# A helical minibinder against Alba

A methionine near the start of a helix marks this site on Alba, a DNA/RNA-binding protein from Nitrososphaerota. Mostly nonpolar residues continue along that helix, with lysines and arginines around the edges.

Target sequence: MSSEASEVKESEVKESEVKESEVKESNRDAGGTRDTIFIGKKPLMAYVTATLIQLASIPKVSIKARGMSIGRAVDVAQIISRKTENAGYTIGDIKIGSESLESKDGRQRNVSTIDIEVKRT

Starting binder: NESEEEIERKFLILFDKLIKAIIDFRKKMKKLAKSGLSAKEKKRERRKIRRSFEKELKKFQKAFEKIMRQFHNQ

The two are predicted to dock like this:
Amino acid sequence: MSSEASEVKESEVKESEVKESEVKESNRDAGGTRDTIFIGKKPLMAYVTATLIQLASIPKVSIKARGMSIGRAVDVAQIISRKTENAGYTIGDIKIGSESLESKDGRQRNVSTIDIEVKRT
Amino acid sequence: NESEEEIERKFLILFDKLIKAIIDFRKKMKKLAKSGLSAKEKKRERRKIRRSFEKELKKFQKAFEKIMRQFHNQ
Repeated sequence: MSSEASEVKESEVKESEVKESEVKESNRDAGGTRDTIFIGKKPLMAYVTATLIQLASIPKVSIKARGMSIGRAVDVAQIISRKTENAGYTIGDIKIGSESLESKDGRQRNVSTIDIEVKRT
Repeated sequence: NESEEEIERKFLILFDKLIKAIIDFRKKMKKLAKSGLSAKEKKRERRKIRRSFEKELKKFQKAFEKIMRQFHNQ
């Protein structure tokens, strides 16, 4: 009983988060010039590390999040800023906003958004 | 759980190593810019340093993907 409940919870949550992660991580693997990291439910240090890998190749990256992930985006930016202080990166523009998203039931809902720039300068 | 903490620690270790690699790369570029080498020699050396760093970045990317795979298989 407990092992079945544990397995279902962990595998479904982790697989869903990995799938979202792999889609957003494909920006890095596509060899393109994508400069955006979308914050979701993966381990925080995964986003921090992915962002720095991109910053090693390009001069600026945008950290984006919606709703409940906004606090995590701020945490990612702060960890990078503190740890890369001697590597020549800084927080740039920060923009907040709202987006209209469609719920599973087809209704429109507004969610808060953030876009945090981390750049070389 | 403990396995998630281990995953976070692996990302942190990789992150710290990457910071050191970036600092080293920039130090090499700064030293090259201050050198007495000709413009052509500096261009050649910049390309060499960049290629070496790009190879190292690929290793970081592979290590990152391995940790993500471990997270996925939890």

All structures and binding outcomes here came from computation, not experiment. The 74-residue binder met the target with two helices. Each mutant was made from, and compared with, the best design so far, called the reference. Substitutions always refer to the binder.

## F15E

F15E was predicted to reduce affinity sharply. In binder helix 1, F15 had lain against target M45, V48, T49, L52 and K83. Glutamate hydrogen-bonded to T49 and formed a salt bridge with K83, but lost M45 and L52 as the pose shifted. The polar bonds apparently could not replace the ring's nonpolar coverage.

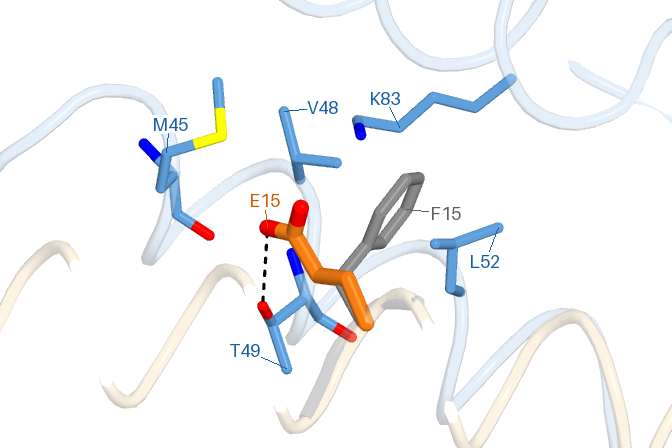
F15E near target M45, V48, T49, L52 and K83, with the old binder overlaid on the new pose (old side chain gray, new orange, target blue). Dashes in these pictures mark polar contacts in a single prediction; the text goes by what most predictions agree on, which may be fewer bonds.

## F53A

The binder carrying F53A underperformed the reference in predicted binding. F53, in helix 2, had rested on target A56. Alanine made no lasting contact and the binder moved, suggesting that bulk was needed to reach this small residue.

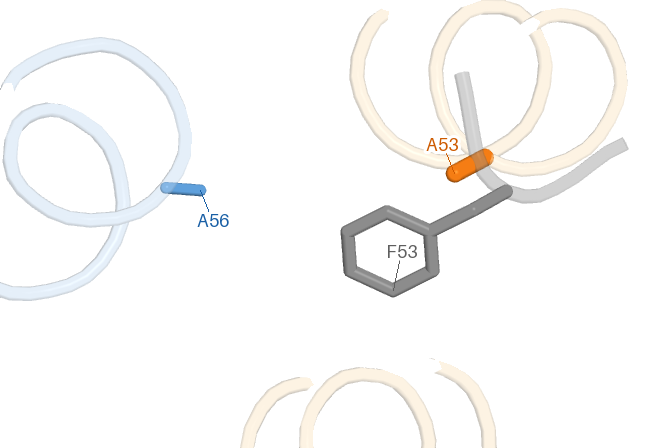
F53A beside target A56.

## F15P

F15P was judged strongly destabilizing for the modelled complex. Proline kept only target M45, and binder F11 lost its backbone hydrogen bond to target T49. As with glutamate, losing the ring probably mattered, and proline may also have strained the helix.

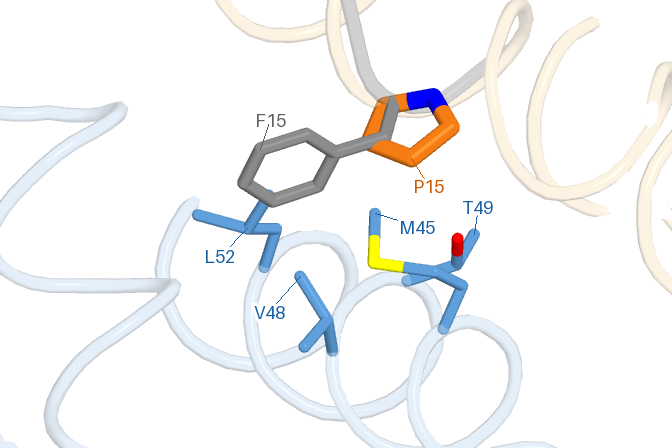
F15P near target M45, V48, T49 and L52, with the old binder overlaid on the new pose.

## L18Y+Q74K

In L18Y+Q74K, the predicted interaction was greatly weakened. L18, in helix 1, had touched target L52 and I53, whereas tyrosine held only L52 in a shifted pose. Terminal position 74 made no steady contact either way, leaving tyrosine the likelier, though unproven, cause.

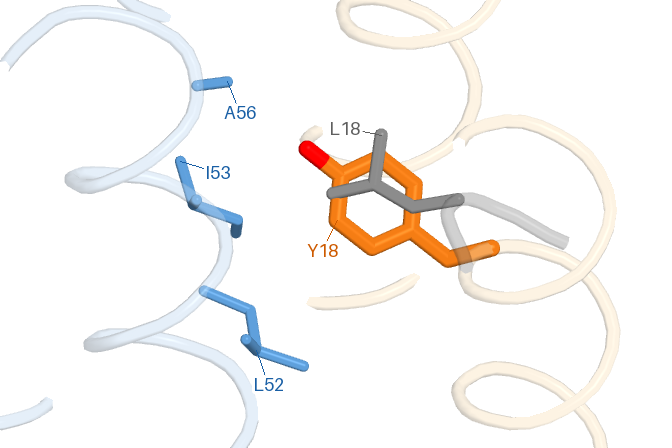
L18Y with target L52, I53 and A56.

## L18K

L18K was expected to bind far less tightly than the reference. The mutant could not be placed reliably on the target. Leucine's patch on target L52 and I53 presumably suited a compact hydrocarbon better than a charged amine.

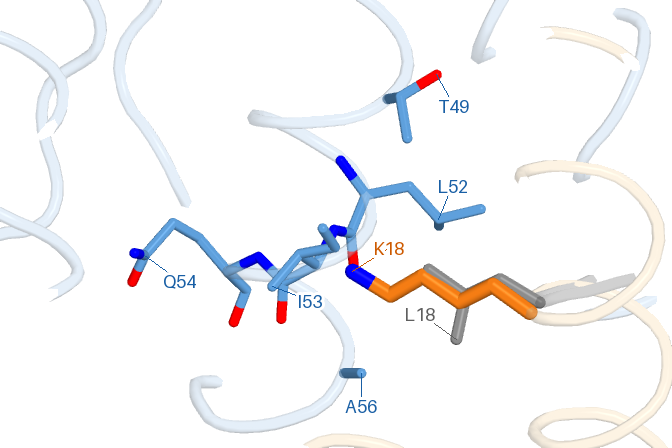
L18K overlaid on the earlier pose, near target T49, L52, I53 and A56.

## R26D

R26D hurt predicted binding. R26, in helix 1, had hydrogen-bonded to target Y89 and the A87 backbone while lying against R120. Aspartate removed the like-charge pairing with R120 but merely touched A87, and the pose shifted. Arginine's reach and hydrogen bonds seemed to outweigh the repulsion.

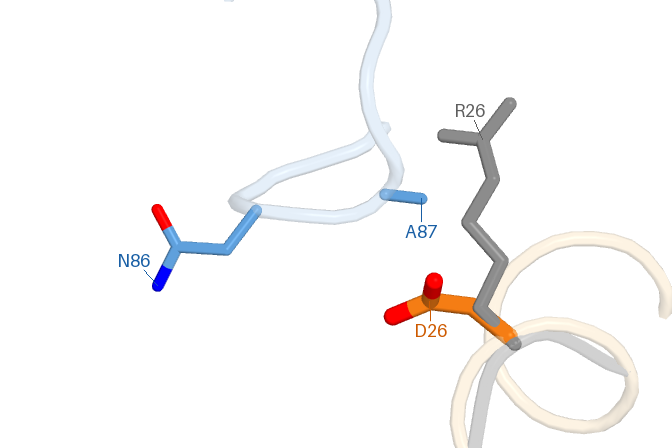
R26D near target N86 and A87, with the old binder overlaid on the new pose.

## F11Q+L57E

F11Q+L57E brought a large drop in computed affinity. F11, in helix 1, had covered target M45 and A46, while L57, in helix 2, had met A56. With both nonpolar side chains made polar, no dependable pose emerged, and their effects could not be separated.

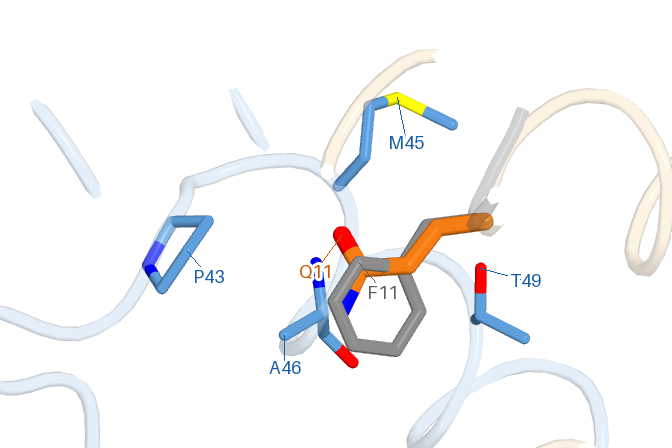
F11Q overlaid on the earlier pose, near target P43, M45, A46 and T49.

## L18Y+F71Y

L18Y+F71Y fell far short of the reference in predicted binding. Y18 kept target L52 and I53, and Y71, late in helix 2, added target K42 to its P43 contact. However, binder F11, I19 and I22 lost their links to target T49, K83 and L52, respectively. A bulkier residue 18 may have disturbed its neighbours, but L18Y was never tried alone.

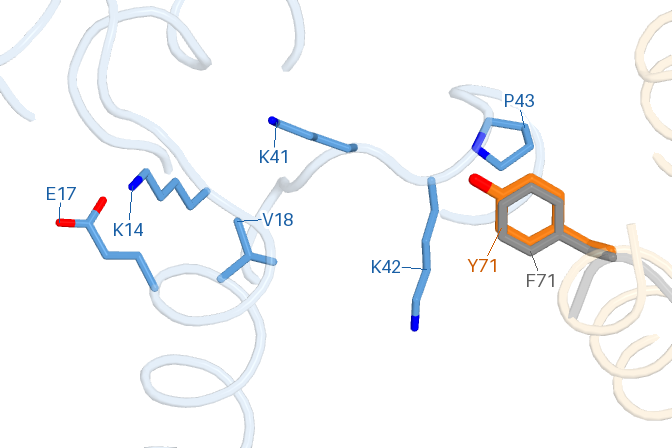
F71Y with target K41, K42 and P43.

## F11R

The computed verdict on F11R was a severe loss of binding. No trustworthy pose was found. This lone substitution suggested that target M45 and A46 needed a nonpolar partner, a role that flexible, charged arginine filled poorly.

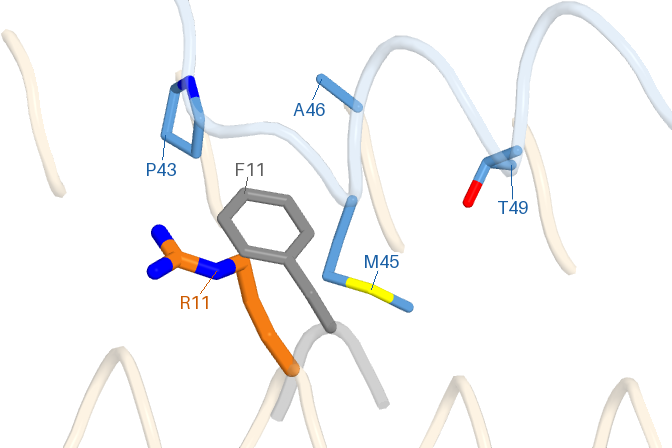
F11R with target P43, M45, A46 and T49.

## Q70L+Q74L

In Q70L+Q74L, the predicted interaction was roughly preserved. The pose shifted, but neither C-terminal position held the target steadily as glutamine or leucine. The starting design remained the reference.

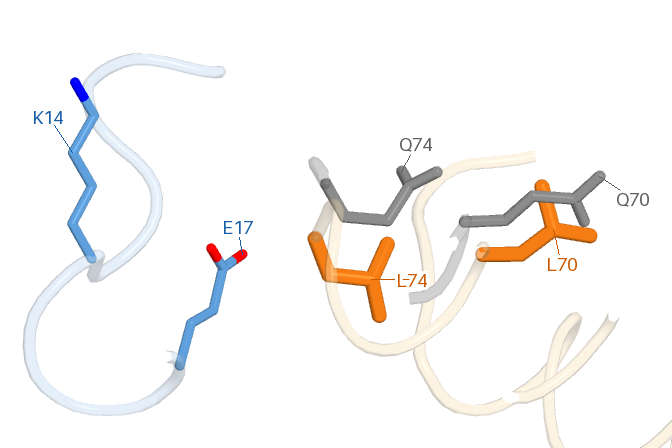
Q70L+Q74L with target K14 and E17.

## E8M+F71L

E8M+F71L was expected to bind much more weakly than the reference. E8, in helix 1, had hydrogen-bonded to the backbone of target L44 and M45, where a carboxylate can cap the exposed amides at a helix's start. Methionine cannot do this, and leucine removed the ring beside target P43. No reliable pose was obtained, and either substitution could have been responsible.

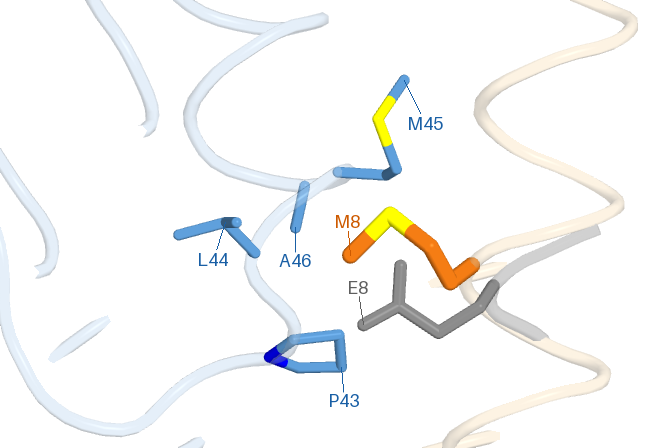
E8M overlaid on the earlier pose, near target P43, L44, M45 and A46.

## Q61R+F64Y

Q61R+F64Y helped predicted binding and became the reference. Both positions lay in helix 2, and the pose shifted. R61 kept glutamine's contact with target I53 and added a hydrogen bond to S57. Y64 still covered target A46, T49, A50 and I53, and gained a hydrogen bond to the A46 backbone. Adding polar bonds without sacrificing packing plausibly explained the gain, though neither substitution was isolated.

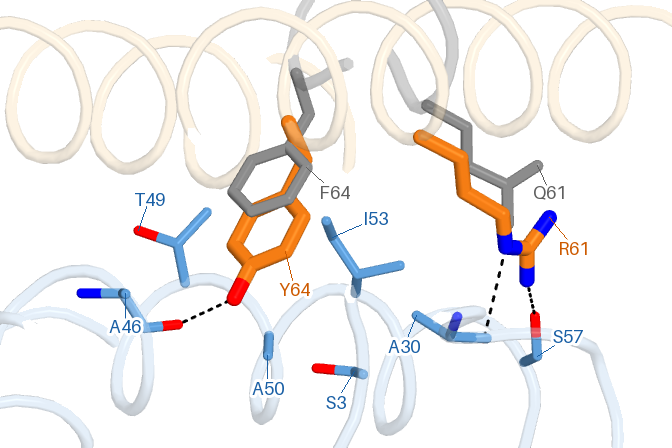
Q61R+F64Y with target A46, T49, A50, I53 and S57.

## M68E+Q74L

M68E+Q74L was about neutral for computed affinity and was not kept. In helix 2, E68 retained methionine's contact with target K42 and added a salt bridge, while L74 stayed unengaged. The pose shifted and binder R26 lost its hydrogen bond to target Y89, perhaps offsetting the new ion pair.

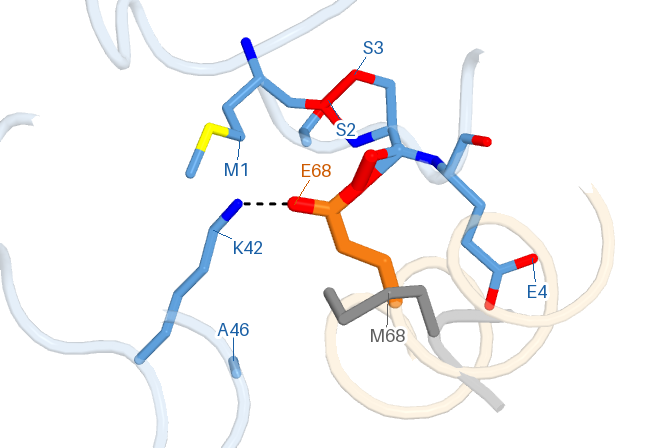
M68E with target K42 and A46.

## I19L

I19L outperformed the reference in predicted binding and replaced it. In helix 1, I19 had touched target K83 and T84, but leucine touched only T84. In the shifted pose, binder D16 formed a salt bridge with K83, while binder I22 and I23 lost target Y89 and N86, respectively. Moving the side-chain branch outward may have freed K83 for that pairing.

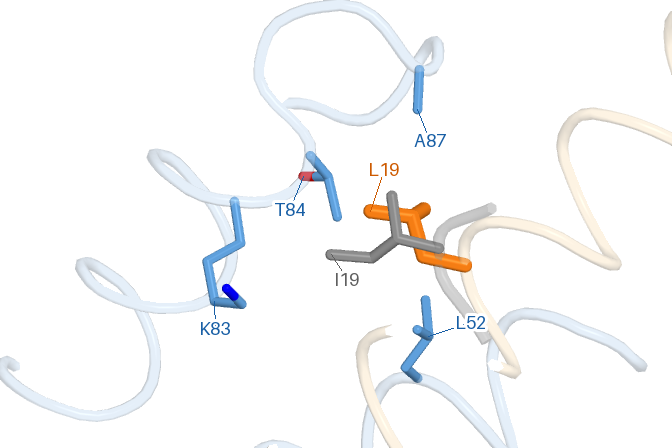
I19L with target L52, K83, T84 and A87.

## F11V

F11V was scored as highly destabilizing for predicted binding. Valine held target M45 but lost A46 and the backbone hydrogen bond to T49. The binder moved, breaking E8's capping bonds and D16's salt bridge. Taken with the other substitutions here, this suggested that position 11 needed size as well as nonpolar character.

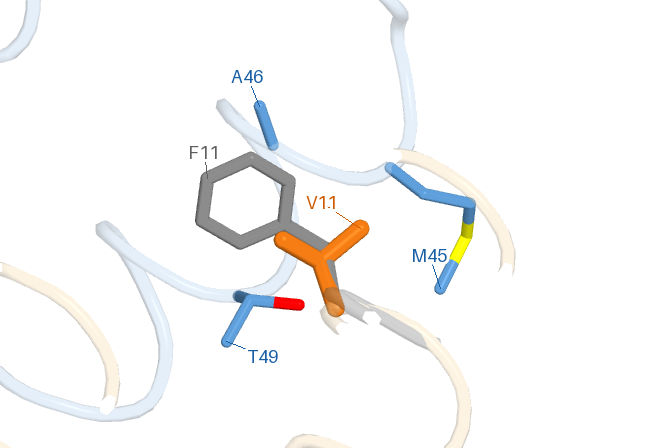
F11V near target M45, A46 and T49, with the old binder overlaid on the new pose.

## I23M

With I23M, the modelled interaction stayed about as strong, and the reference was retained. Methionine touched target A87 from helix 1 as isoleucine had, although binder R61 slipped off target I53. This loop contact seemed to tolerate either nonpolar shape.

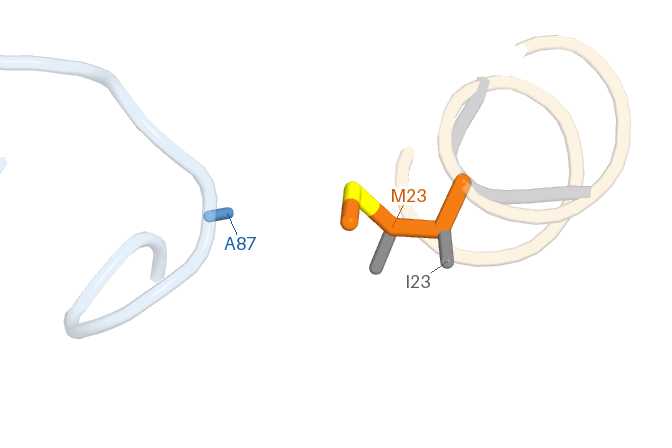
I23M beside target A87, with the old binder overlaid on the new pose.

## E8Y+F71L

E8Y+F71L was expected to bind far less tightly than the reference, and it yielded no credible pose. Tyrosine removed the carboxylate capping target L44 and M45, and leucine replaced the ring on K42 and P43. Since both mutants at position 8 also carried F71L, the cause remained unresolved.

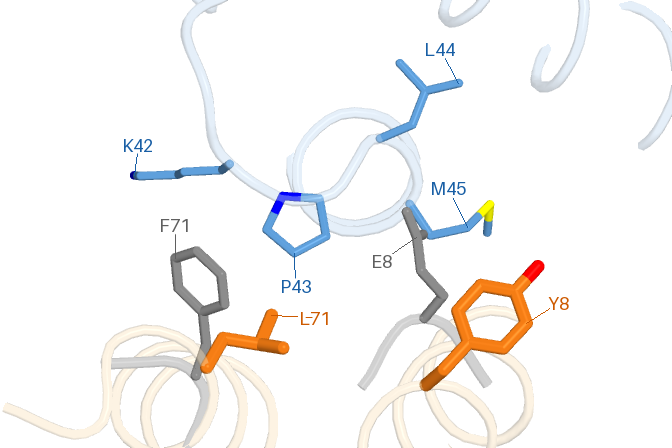
E8Y+F71L overlaid on the earlier pose, near target K42, P43, L44 and M45.

## The resulting design

The best design carried I19L+Q61R+F64Y, with a confidently modelled interface and better predicted binding than the start.

Final binder: NESEEEIERKFLILFDKLLKAIIDFRKKMKKLAKSGLSAKEKKRERRKIRRSFEKELKKFRKAYEKIMRQFHNQ

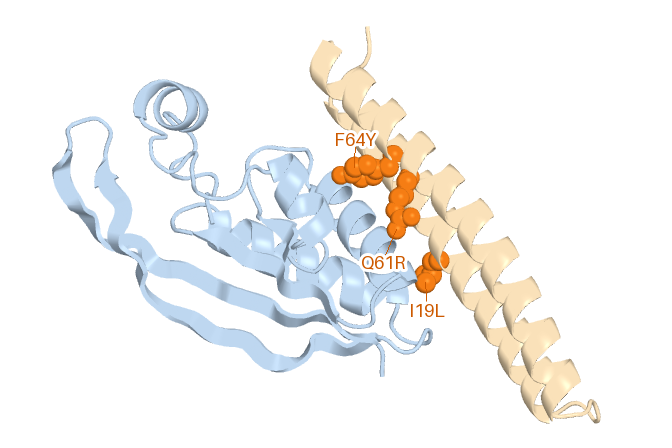
The final complex, with the target pale blue, the binder pale orange and the changed side chains as orange spheres.

## What the target wants

The predictions favored a nonpolar core along the target helix from M45 to A56: phenylalanine at binder positions 11 and 15, leucine at 18 and a bulky residue at 53. Around it, they favored R26 reaching target A87 and Y89, leucine at 19 with D16 pairing to target K83, and R61 together with Y64, bonding to target S57 and A46. Keeping E8, L57 and F71 looked prudent, although each was changed only in combination. Binder positions 23, 68, 70 and 74 tolerated the substitutions tried, apart from the unresolved Q74K.

The changes to avoid were charges, proline or smaller side chains in the core, aspartate at 26 and probably tyrosine at 18. New polar bonds accompanied better predicted binding only where the core packing survived.